Nanobody variants against a thiol:disulfide interchange protein

The target is a thiol:disulfide interchange protein from Sutterellaceae.

Target sequence: MISRRVLLGAAGALTLPVSLTANAAPVAGKDYLVVRPAVPVAAKPVIIHDFFAYTCPHCLAFAPMMDEYIKSLPKDGSVKVIPVPVAWNAQYEIFPRTYFALEALGKFDALHMPFWEWVIKEEHDWKDVEGMNADVTKWFTKNGISESDFTGAVKSFSVVAKSRTAFSTWQSYGVDSTPSVGVAGRWLTAPHLTGTRRATIETIKFLVDLAKKA

Starting nanobody, numbered sequentially along the chain: EVQLLESGGGEVQPGGSLRLSCAASGFTFRLYNMSWYRQAPGKQREWVSTIFFLGLTEYAESVKGRFTISRDNAKNTLYLQMSSLRAEDTAVYYCATPGGYSRGYSRPENMAYWGQGTLVTVKP

This is the structural model for those sequences.
């Protein structure tokens, strides 16, 4: 039976490709969506938008695989990954702002992942936005950013503007869930479309290749 | 297997109170947004309230100030405290969850799992 061929790669005189079903090209409308109208981005480098939220457990689980992919990218600058923090409602706006505040304060490399892990892995019962924002601020004061520096950065014009740009970006791609990944302003993929985190990475690779051929 | 089981429904006079519960199992309850919906006879299922896994809450305008959503993560239980009940609150009440990541919380088509429902009847 030809279906056994996957088990033993080298086993027979029958040379059918063992990977036909495993390597089928990603399918538009199934594994990725076409973004209409296209989001205006520069054609070079190929831009990947990585849509995530600090409040998204699936995003935290996807982050190591996305980081592995980013580390595998060519060092020639032909592909650029832009993380885009998402908040589905105004109550969670501190989270996109925290992302940009950490960049502005030069604390991203040290605190981005520990903060994200604290939000998801520790139990919280924030009763209102004021209490949530206070607790987030307190976490940062325990981790080396004064209250005045953190609150000043979160409220700064540049951080607010970047948060608004992030909002415009994920709306323009038609993002309705996270994690999701936008490619070249033209395509959107996600684990909930492809079925797995690994298939999502393969779909991103495929879409980047398409973008380079344009 | 995700299971959601509502209880606490019954008959009540106008102005009365009821507390609904939803026992959850088969998933890491504390990481999920949880919602209440309701469906009156002959009507579409409508959103009532959501409690986000981090603790914040949202309410439909028709129930603000009268209903309080809460959760007990140690008991894997969602609650709806209903007070100042009115005849228009008569419905089957359902608990629901979107199944593991943030989506639109007030749209029933975004819910992946539903309970069986518990009937609340507010006498005319």
């Amino acid at each position: 039976m030809i279906s056994r061929r996957v088990l033993l790669g080298a086993a027979g005189a029958l040379t059918l490709p063992v990977s036909l079903t495993a390597n089928a090209a990603p399918v538009a409308g199934k594994d990725y969506l076409v973004v209409r109208p296209a989001v205006p981005v520069a054609a070079k480098p190929v831009i990947i938008h990585d849509f995530f939220a600090y409040t998204c457990p699936h995003c935290l689980a996807f982050a190591p695989m996305m980081d592995e992919y980013i580390k595998s990218l060519p060092k020639d600058g032909s592909v650029k990954v832009i993380p885009v923090p998402v908040a589905w409602n105004a109550q969670y706006e501190i989270f996109p702002r925290t992302y940009f505040a950490l960049e502005a304060l030069g604390k991203f490399d040290a605190l981005h992942m520990p903060f994200w892990e604290w939000v998801i892995k520790e139990e919280h019962d924030w009763k209102d936005v004021e209490g949530m924002n206070a607790d987030v601020t307190k976490w940062f004061t325990k981790n080396g950013i004064s209250e005045s520096d953190f609150t000043g950065a979160v409220k700064s014009f540049s951080v607010v503007a970047k948060s608004r740009t992030a909002f415009s970006t994920w709306q323009s791609y038609g993002v309705d869930s996270t994690p999701s990944v936008g490619v070249a302003g033209r395509w959107l993929t996600a684990p909930h479309l492809t079925g797995t985190r690994r298939a999502t990475i393969e779909t991103i690779k495929f879409l980047v290749d398409l973008a380079k051929k344009a | 297997e995700v299971q959601l089981l509502e209880s606490g429904g019954g008959e009540v006079q106008p102005g009365g109170s009821l507390r609904l519960s939803c026992a959850a199992s088969g998933f890491t309850f504390r990481l999920y947004n949880m919602s209440w919906y309701r469906q009156a006879p002959g009507k579409q299922r409508e959103w009532v309230s959501t409690i986000f896994f981090l603790g914040l809450t949202e309410y439909a305008e028709s129930v603000k100030g009268r209903f309080t959503i809460s959760r007990d993560n140690a008991k894997n239980t969602l609650y709806l405290q209903m007070s100042s009940l009115r005849a228009e609150d008569t419905a089957v009440y359902y608990c629901a969850t979107p199944g593991g990541y943030s989506r639109g919380y007030s749209r029933p088509e975004n819910m992946a799992y539903w309970g069986q429902g518990t009937l609340v009847t507010v006498k005319p």

All structures and outcomes here are computed rather than measured, and come from assessing the interface of each predicted complex.

Variant 1. Would F52L/Y101N be expected to mature the binder's affinity?

Result: No, it erodes predicted affinity, and the starting design remains the reference, the best design so far. There, binder F52 in CDR2 rests against target Y92, while Y101 in CDR3 grazes target H58, S177 and T178. The variant cannot be placed reliably on the target, and the loss of either aromatic ring could be responsible.

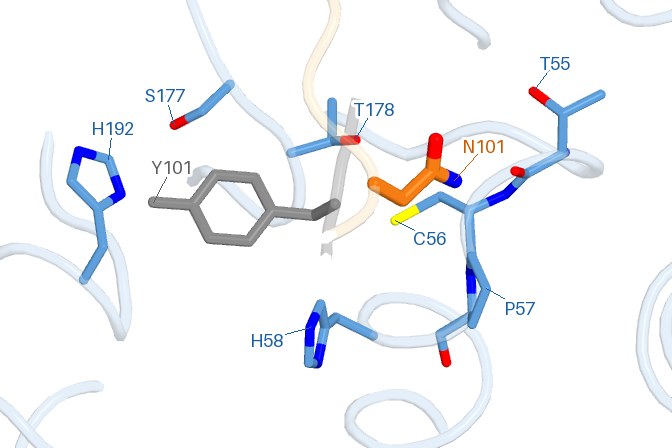
Y101N near target H58, S177 and T178, with the variant laid onto the earlier pose, the old side chain gray, the new one orange and target residues blue. In every panel, a dashed line is a polar contact in that particular model; the discussion ignores those that don't recur across predictions.

Variant 2. What does F53A/L54I do to the modelled strength of the complex?

Result: It weakens the modelled complex, so the reference stays. In CDR2, binder F53 lies against target T55, P57 and I120, and binder L54 meets target T55, H124 and W126, also making a backbone hydrogen bond with W126. The variant has no dependable pose. Alanine removes a broad nonpolar surface and isoleucine branches closer to the backbone, either of which may spoil the fit.

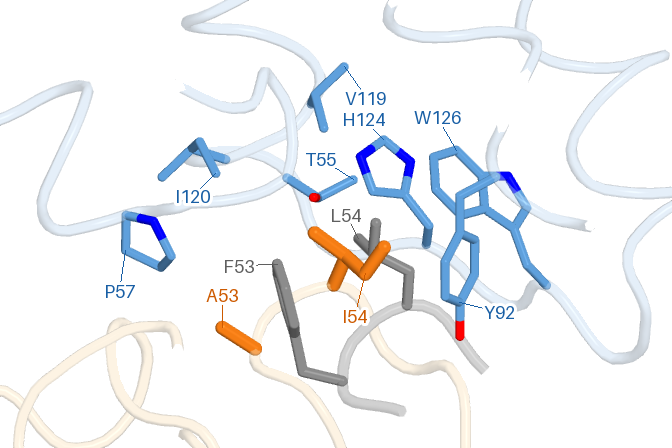
F53A/L54I among target T55, P57, I120, H124 and W126.

Variant 3. Should G55F/S102G be expected to bind worse than the reference?

Result: No, it is predicted to bind better and becomes the reference. Binder G55 in CDR2 only brushes target D125 and W126, whereas the new ring reaches target Y92, W126, K127, D128, V129 and M132. Alongside this, binder L54 gains target Y92 but loses H124 and its backbone bond to W126. In CDR3, position 102 keeps its faint contact with target W88, D176 and S177. The added packing may help, but neither edit is tested alone.

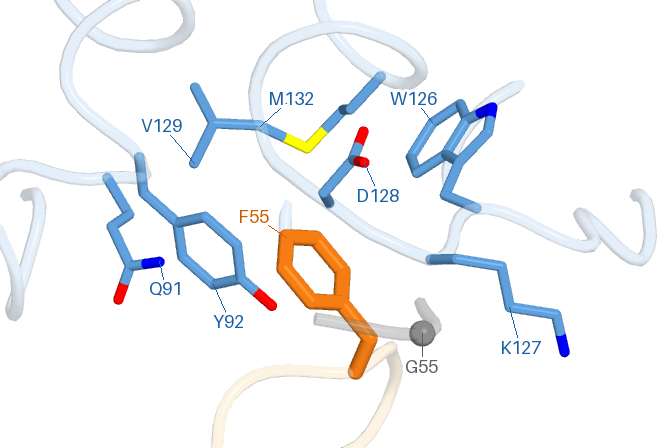
G55F beside target Y92, W126, V129 and M132.

Variant 4. Does predicted binding rise after F55E/Y101T?

Result: No, predicted binding falls, and both edits are dropped. In this reference, binder Y101 sits against target T55, C56 and W88, with a hydrogen bond to T55 and a backbone bond to T178. Threonine probably cannot span that site, and glutamate puts a charge where binder F55 meets a partly nonpolar patch. Both reasons are inferences, since the variant's pose is uncertain.

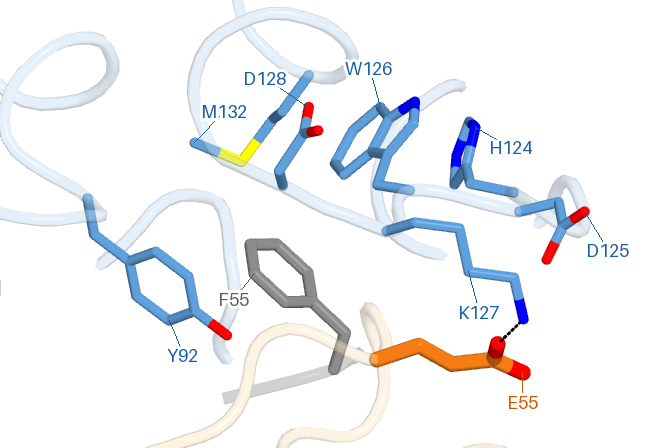
F55E near target Y92, D125, W126, D128 and M132.

Variant 5. Is R30Y/G102W predicted to be the better binder?

Result: No, it is predicted worse, and the reference holds. Binder R30 in CDR1 hydrogen-bonds to the backbone of target I120 and K121 and forms a salt bridge with E123. Uncharged tyrosine keeps no lasting contact there. Binder W102 does settle against target W88, so the lost polar bonds may outweigh that gain, or the added bulk may itself be unhelpful.

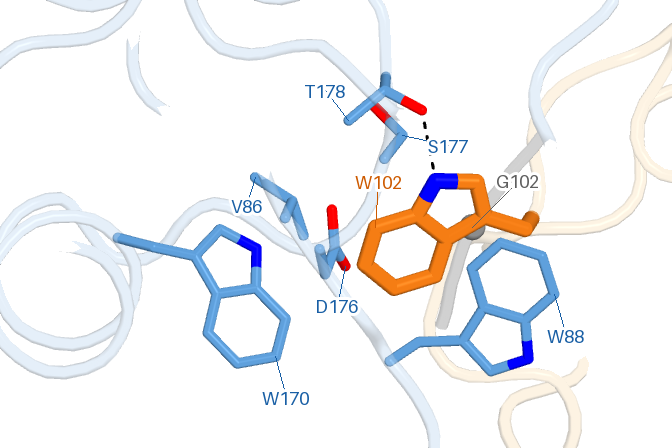
G102W with target W88, W170, D176 and S177.

Variant 6. Would F53L/G102Y count as affinity-maturing in the predictions?

Result: No, it erodes predicted affinity and is set aside. Leucine offers less surface than binder F53 to target T55, P57 and I120, while tyrosine adds a large ring where binder G102 skims target W88, D176 and S177. Lost packing and crowding are both plausible, but there is no trustworthy pose to tell them apart.

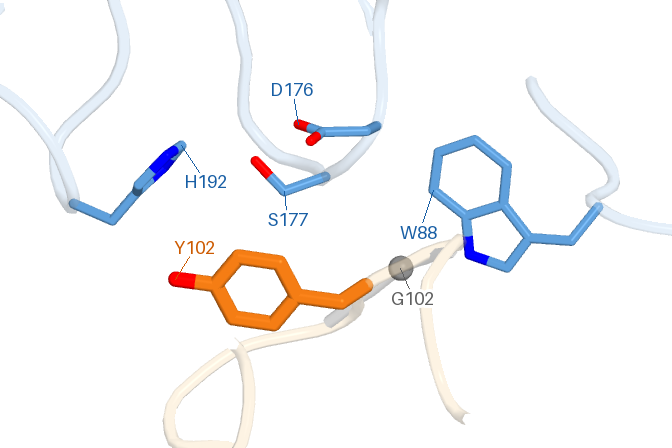
G102Y near target W88, D176, S177 and H192.

Variant 7. What does F55G/S106K do to the computed strength of the complex?

Result: It greatly strengthens the computed complex and becomes the reference. Returning to glycine gives up the packing of binder F55, but neighbouring L54 regains target H124 and the backbone bond to W126, and adds V119. Binder R30 loses its salt bridge to target E123. Neither serine nor lysine at CDR3 position 106 holds a steady contact, so the contacts do not explain any contribution from it.

The restored backbone bond may be worth more than the ring. This also cautions against crediting G55F for variant 3, since the binder now differs from the start only by S102G/S106K.

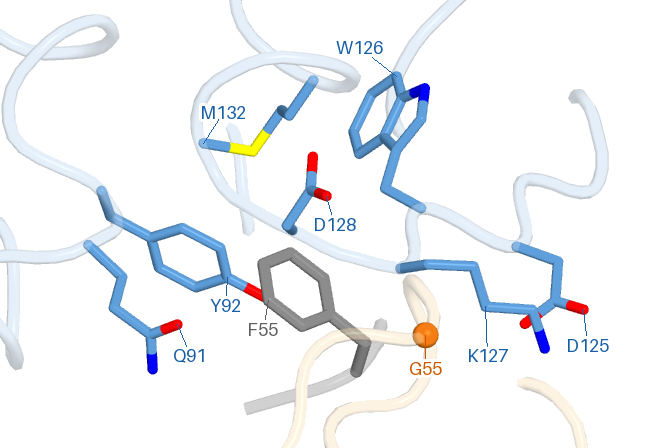
F55G beside target Y92, D125, W126 and M132.

Variant 8. Is L54F/G102D expected to bind worse than the reference?

Result: No, it is expected to bind better, and both edits carry forward. Binder F54 keeps target T55 and W126, including the backbone bond, but lacks leucine's contacts with Y92, V119 and H124. Binder D102 retains the backbone bond that glycine now makes with target T178 and adds another hydrogen bond there. It also fits against target C56 and W88 and hydrogen-bonds to W88. These polar contacts could account for the gain, though the edits are not separated.

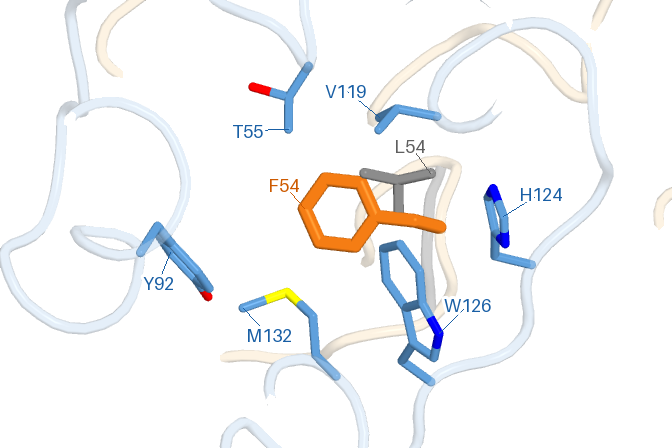
L54F among target T55, Y92, V119, H124 and W126.

Variant 9. Does modelled binding rise after G100S/Y101K?

Result: No, modelled binding falls steeply, and the reference stays. Binder S100 meets target H58 more fully than glycine does. However, binder Y101 lies against target H58, P191 and H192 in the reference, and lysine keeps only H192 while adding S177. Binder R103 also loses its salt bridge to target D176. A flexible, charged chain may be a poor substitute for the ring, and replacing glycine may restrict the loop.

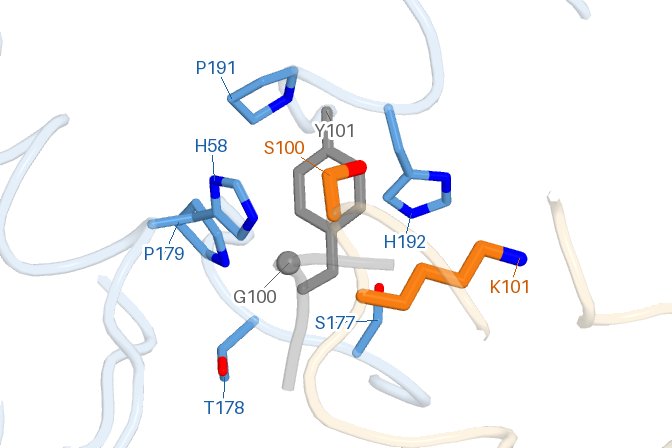
G100S/Y101K near target H58, S177, P191 and H192.

Variant 10. Is D102G/R103S predicted to be the better binder?

Result: No, it is predicted worse and is not kept. Glycine gives up the hydrogen bonds of binder D102 to target W88 and T178. Binder S103 touches target W88 and makes a backbone bond with D176, but cannot replace arginine's salt bridge to that acid. Binder Y101 also shifts from target H58, P191 and H192 to A53 and T55. Either loss of polar contacts could matter.

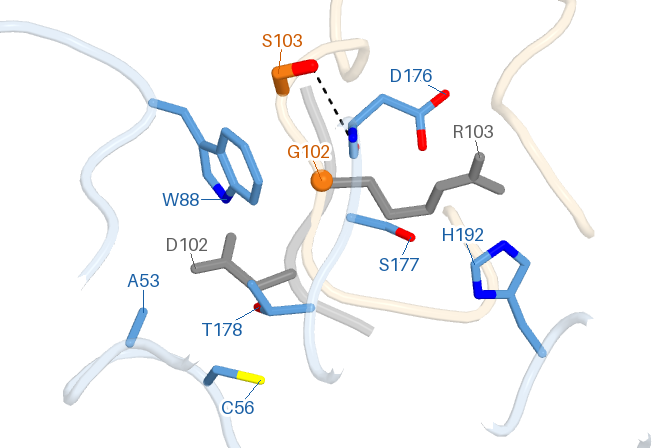
D102G/R103S with target C56, W88, D176 and T178.

Variant 11. Would D102G/R103S/Y105F be expected to mature affinity?

Result: No, it erodes predicted affinity, leaving the reference unchanged. The hydrogen bonds of binder D102 and the salt bridge of R103 disappear again. Binder Y105 hydrogen-bonds to target N89, whereas phenylalanine, lacking the hydroxyl, finds no stable contact. Y105F does not rescue the other two edits, though its own cost is unknown.

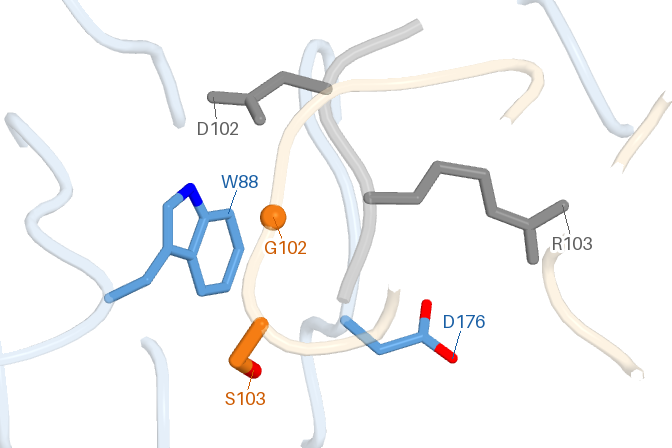
D102G/R103S beside target W88 and D176, with the old binder laid onto the new pose.

Variant 12. What does L56Y/G104K do to the predicted strength of the complex?

Result: It greatly weakens the predicted complex, so the reference holds. Binder L56 in CDR2 nestles among target Y92, W126, D128, V129 and M132. Tyrosine keeps the backbone bond to W126 and hydrogen-bonds to target Q91, but loses the packing against W126, V129 and M132. Binder K104 forms a salt bridge with target D176, which glycine only grazes. The lost nonpolar fit may outweigh the new polar bonds, although lysine could also be disturbing CDR3.

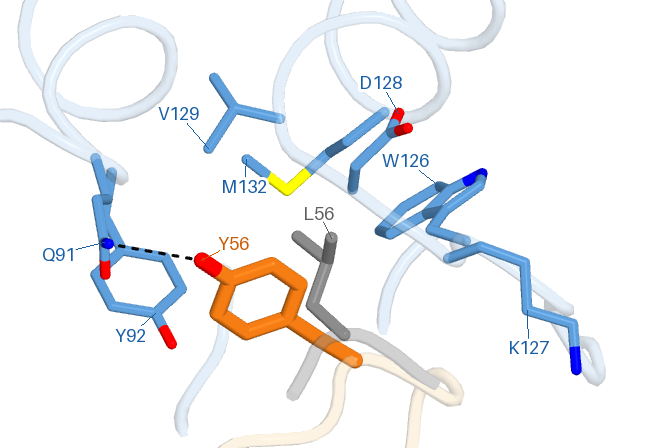
L56Y among target Q91, Y92, W126, V129 and M132.

Variant 13. Should D102G/G104F/N110A be expected to bind worse than the reference?

Result: No, it is predicted to bind better and becomes the reference. Binder F104 lays its ring against target D176, while G102 forfeits the hydrogen bonds of aspartate and A110 loses a faint contact with D176. Elsewhere, binder F54 gains target Y92, binder G99 gains a backbone hydrogen bond to target H58, and binder Y101 moves toward target A53.

The gain cannot be assigned to one edit, but D102 is evidently dispensable in this setting. That makes R103S the likelier liability in variants 10 and 11.

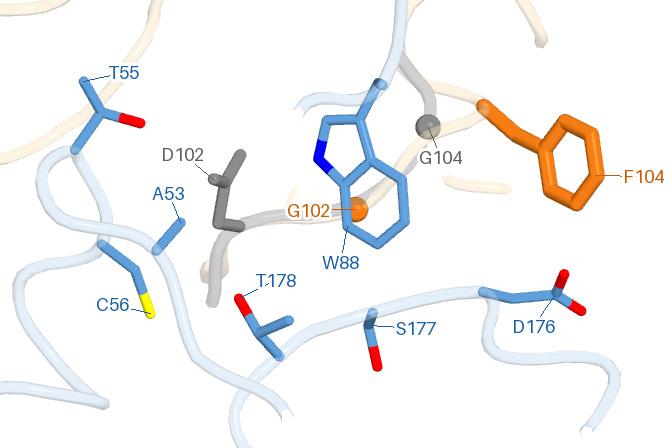
D102G/G104F near target W88, D176, S177 and T178.

Variant 14. Does computed binding rise after F54I/G100R?

Result: No, computed binding falls, and neither edit is kept. Binder I54 holds target Y92 and W126 but loses T55. Where binder G100 just brushes target H58, arginine reaches S177 and hydrogen-bonds to H192. Despite this, the salt bridge from binder R103 to target D176 disappears, as does the hydrogen bond from binder E58 to target Y92. The new contacts apparently do not repay those losses.

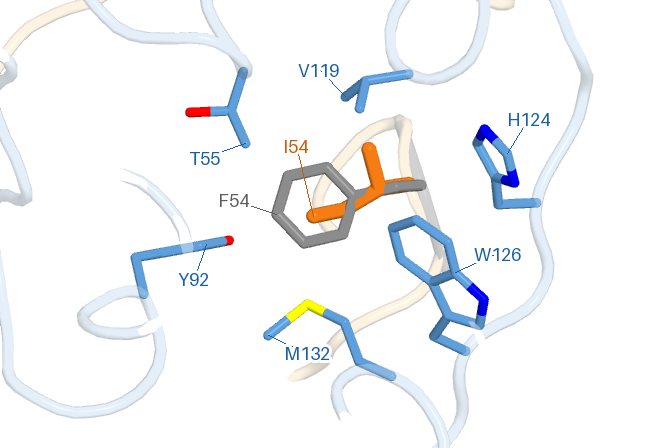
F54I beside target T55, Y92 and W126.

Variant 15. Is F52N/G102Y predicted to be the better binder?

Result: No, it is predicted worse, and the reference stands. Binder N52 swaps ring packing against target Y92 for a hydrogen bond, and binder Y102 presses against target D176, which glycine scarcely reaches. Binder L56 loses its backbone bond to target W126, and binder E58 its bond to target Y92. This suggests that CDR2 sits less well, though either edit could be the cause.

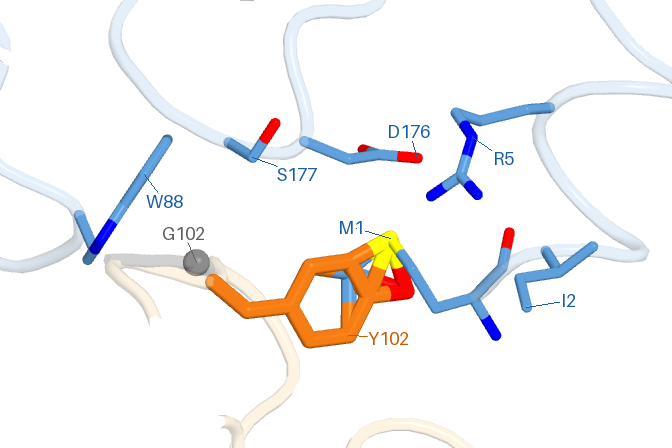
G102Y with target W88, D176, S177 and T178.

The best design overall is variant 13, which carries L54F/S102G/G104F/S106K/N110A relative to the start. It is predicted to bind far better than the starting nanobody, and its interface is modelled with confidence.

Final sequence: EVQLLESGGGEVQPGGSLRLSCAASGFTFRLYNMSWYRQAPGKQREWVSTIFFFGLTEYAESVKGRFTISRDNAKNTLYLQMSSLRAEDTAVYYCATPGGYGRFYKRPEAMAYWGQGTLVTVKP

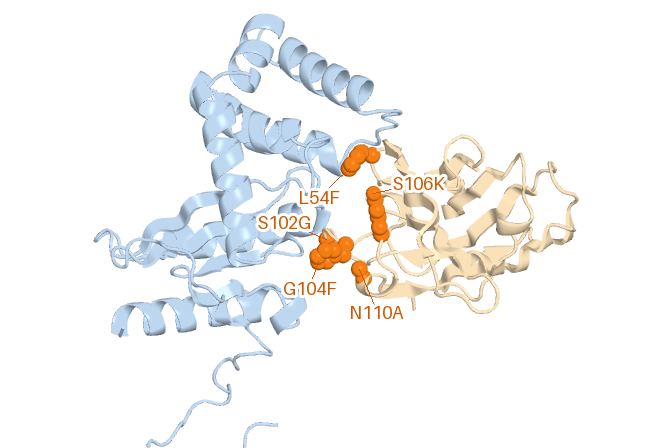
The whole final complex, with the target pale blue, the binder pale orange and side chains that differ from the start as orange spheres.

Against this target, the predictions favor a nonpolar CDR2. Binder F52 meets target Y92, binder F53 covers target T55, P57 and I120, and binder F54 and L56 make backbone bonds with target W126, the leucine also reaching V129 and M132. Glycine at binder position 55 appears to leave room for that pairing. Around this core, binder R30 hydrogen-bonds to the backbone of target I120 and K121, and binder E58 to target Q91 and Y92.

In CDR3, they favor tyrosine at 101 against target A53, T55, C56 and W88, with arginine at 103 pairing with target D176 and phenylalanine at 104 resting on the same residue. Glycine at 100 and a compact glycine or aspartate at 102 accompany the better outcomes. Binder K106 and A110 have no steady contact to explain a role.

Because every edit comes with others, the cautions are inferences too. The predictions favor avoiding large rings at binder position 102, tyrosine at 56, loss of the aromatics at 52, 53 and 101, and removal of the arginines at 30 and 103.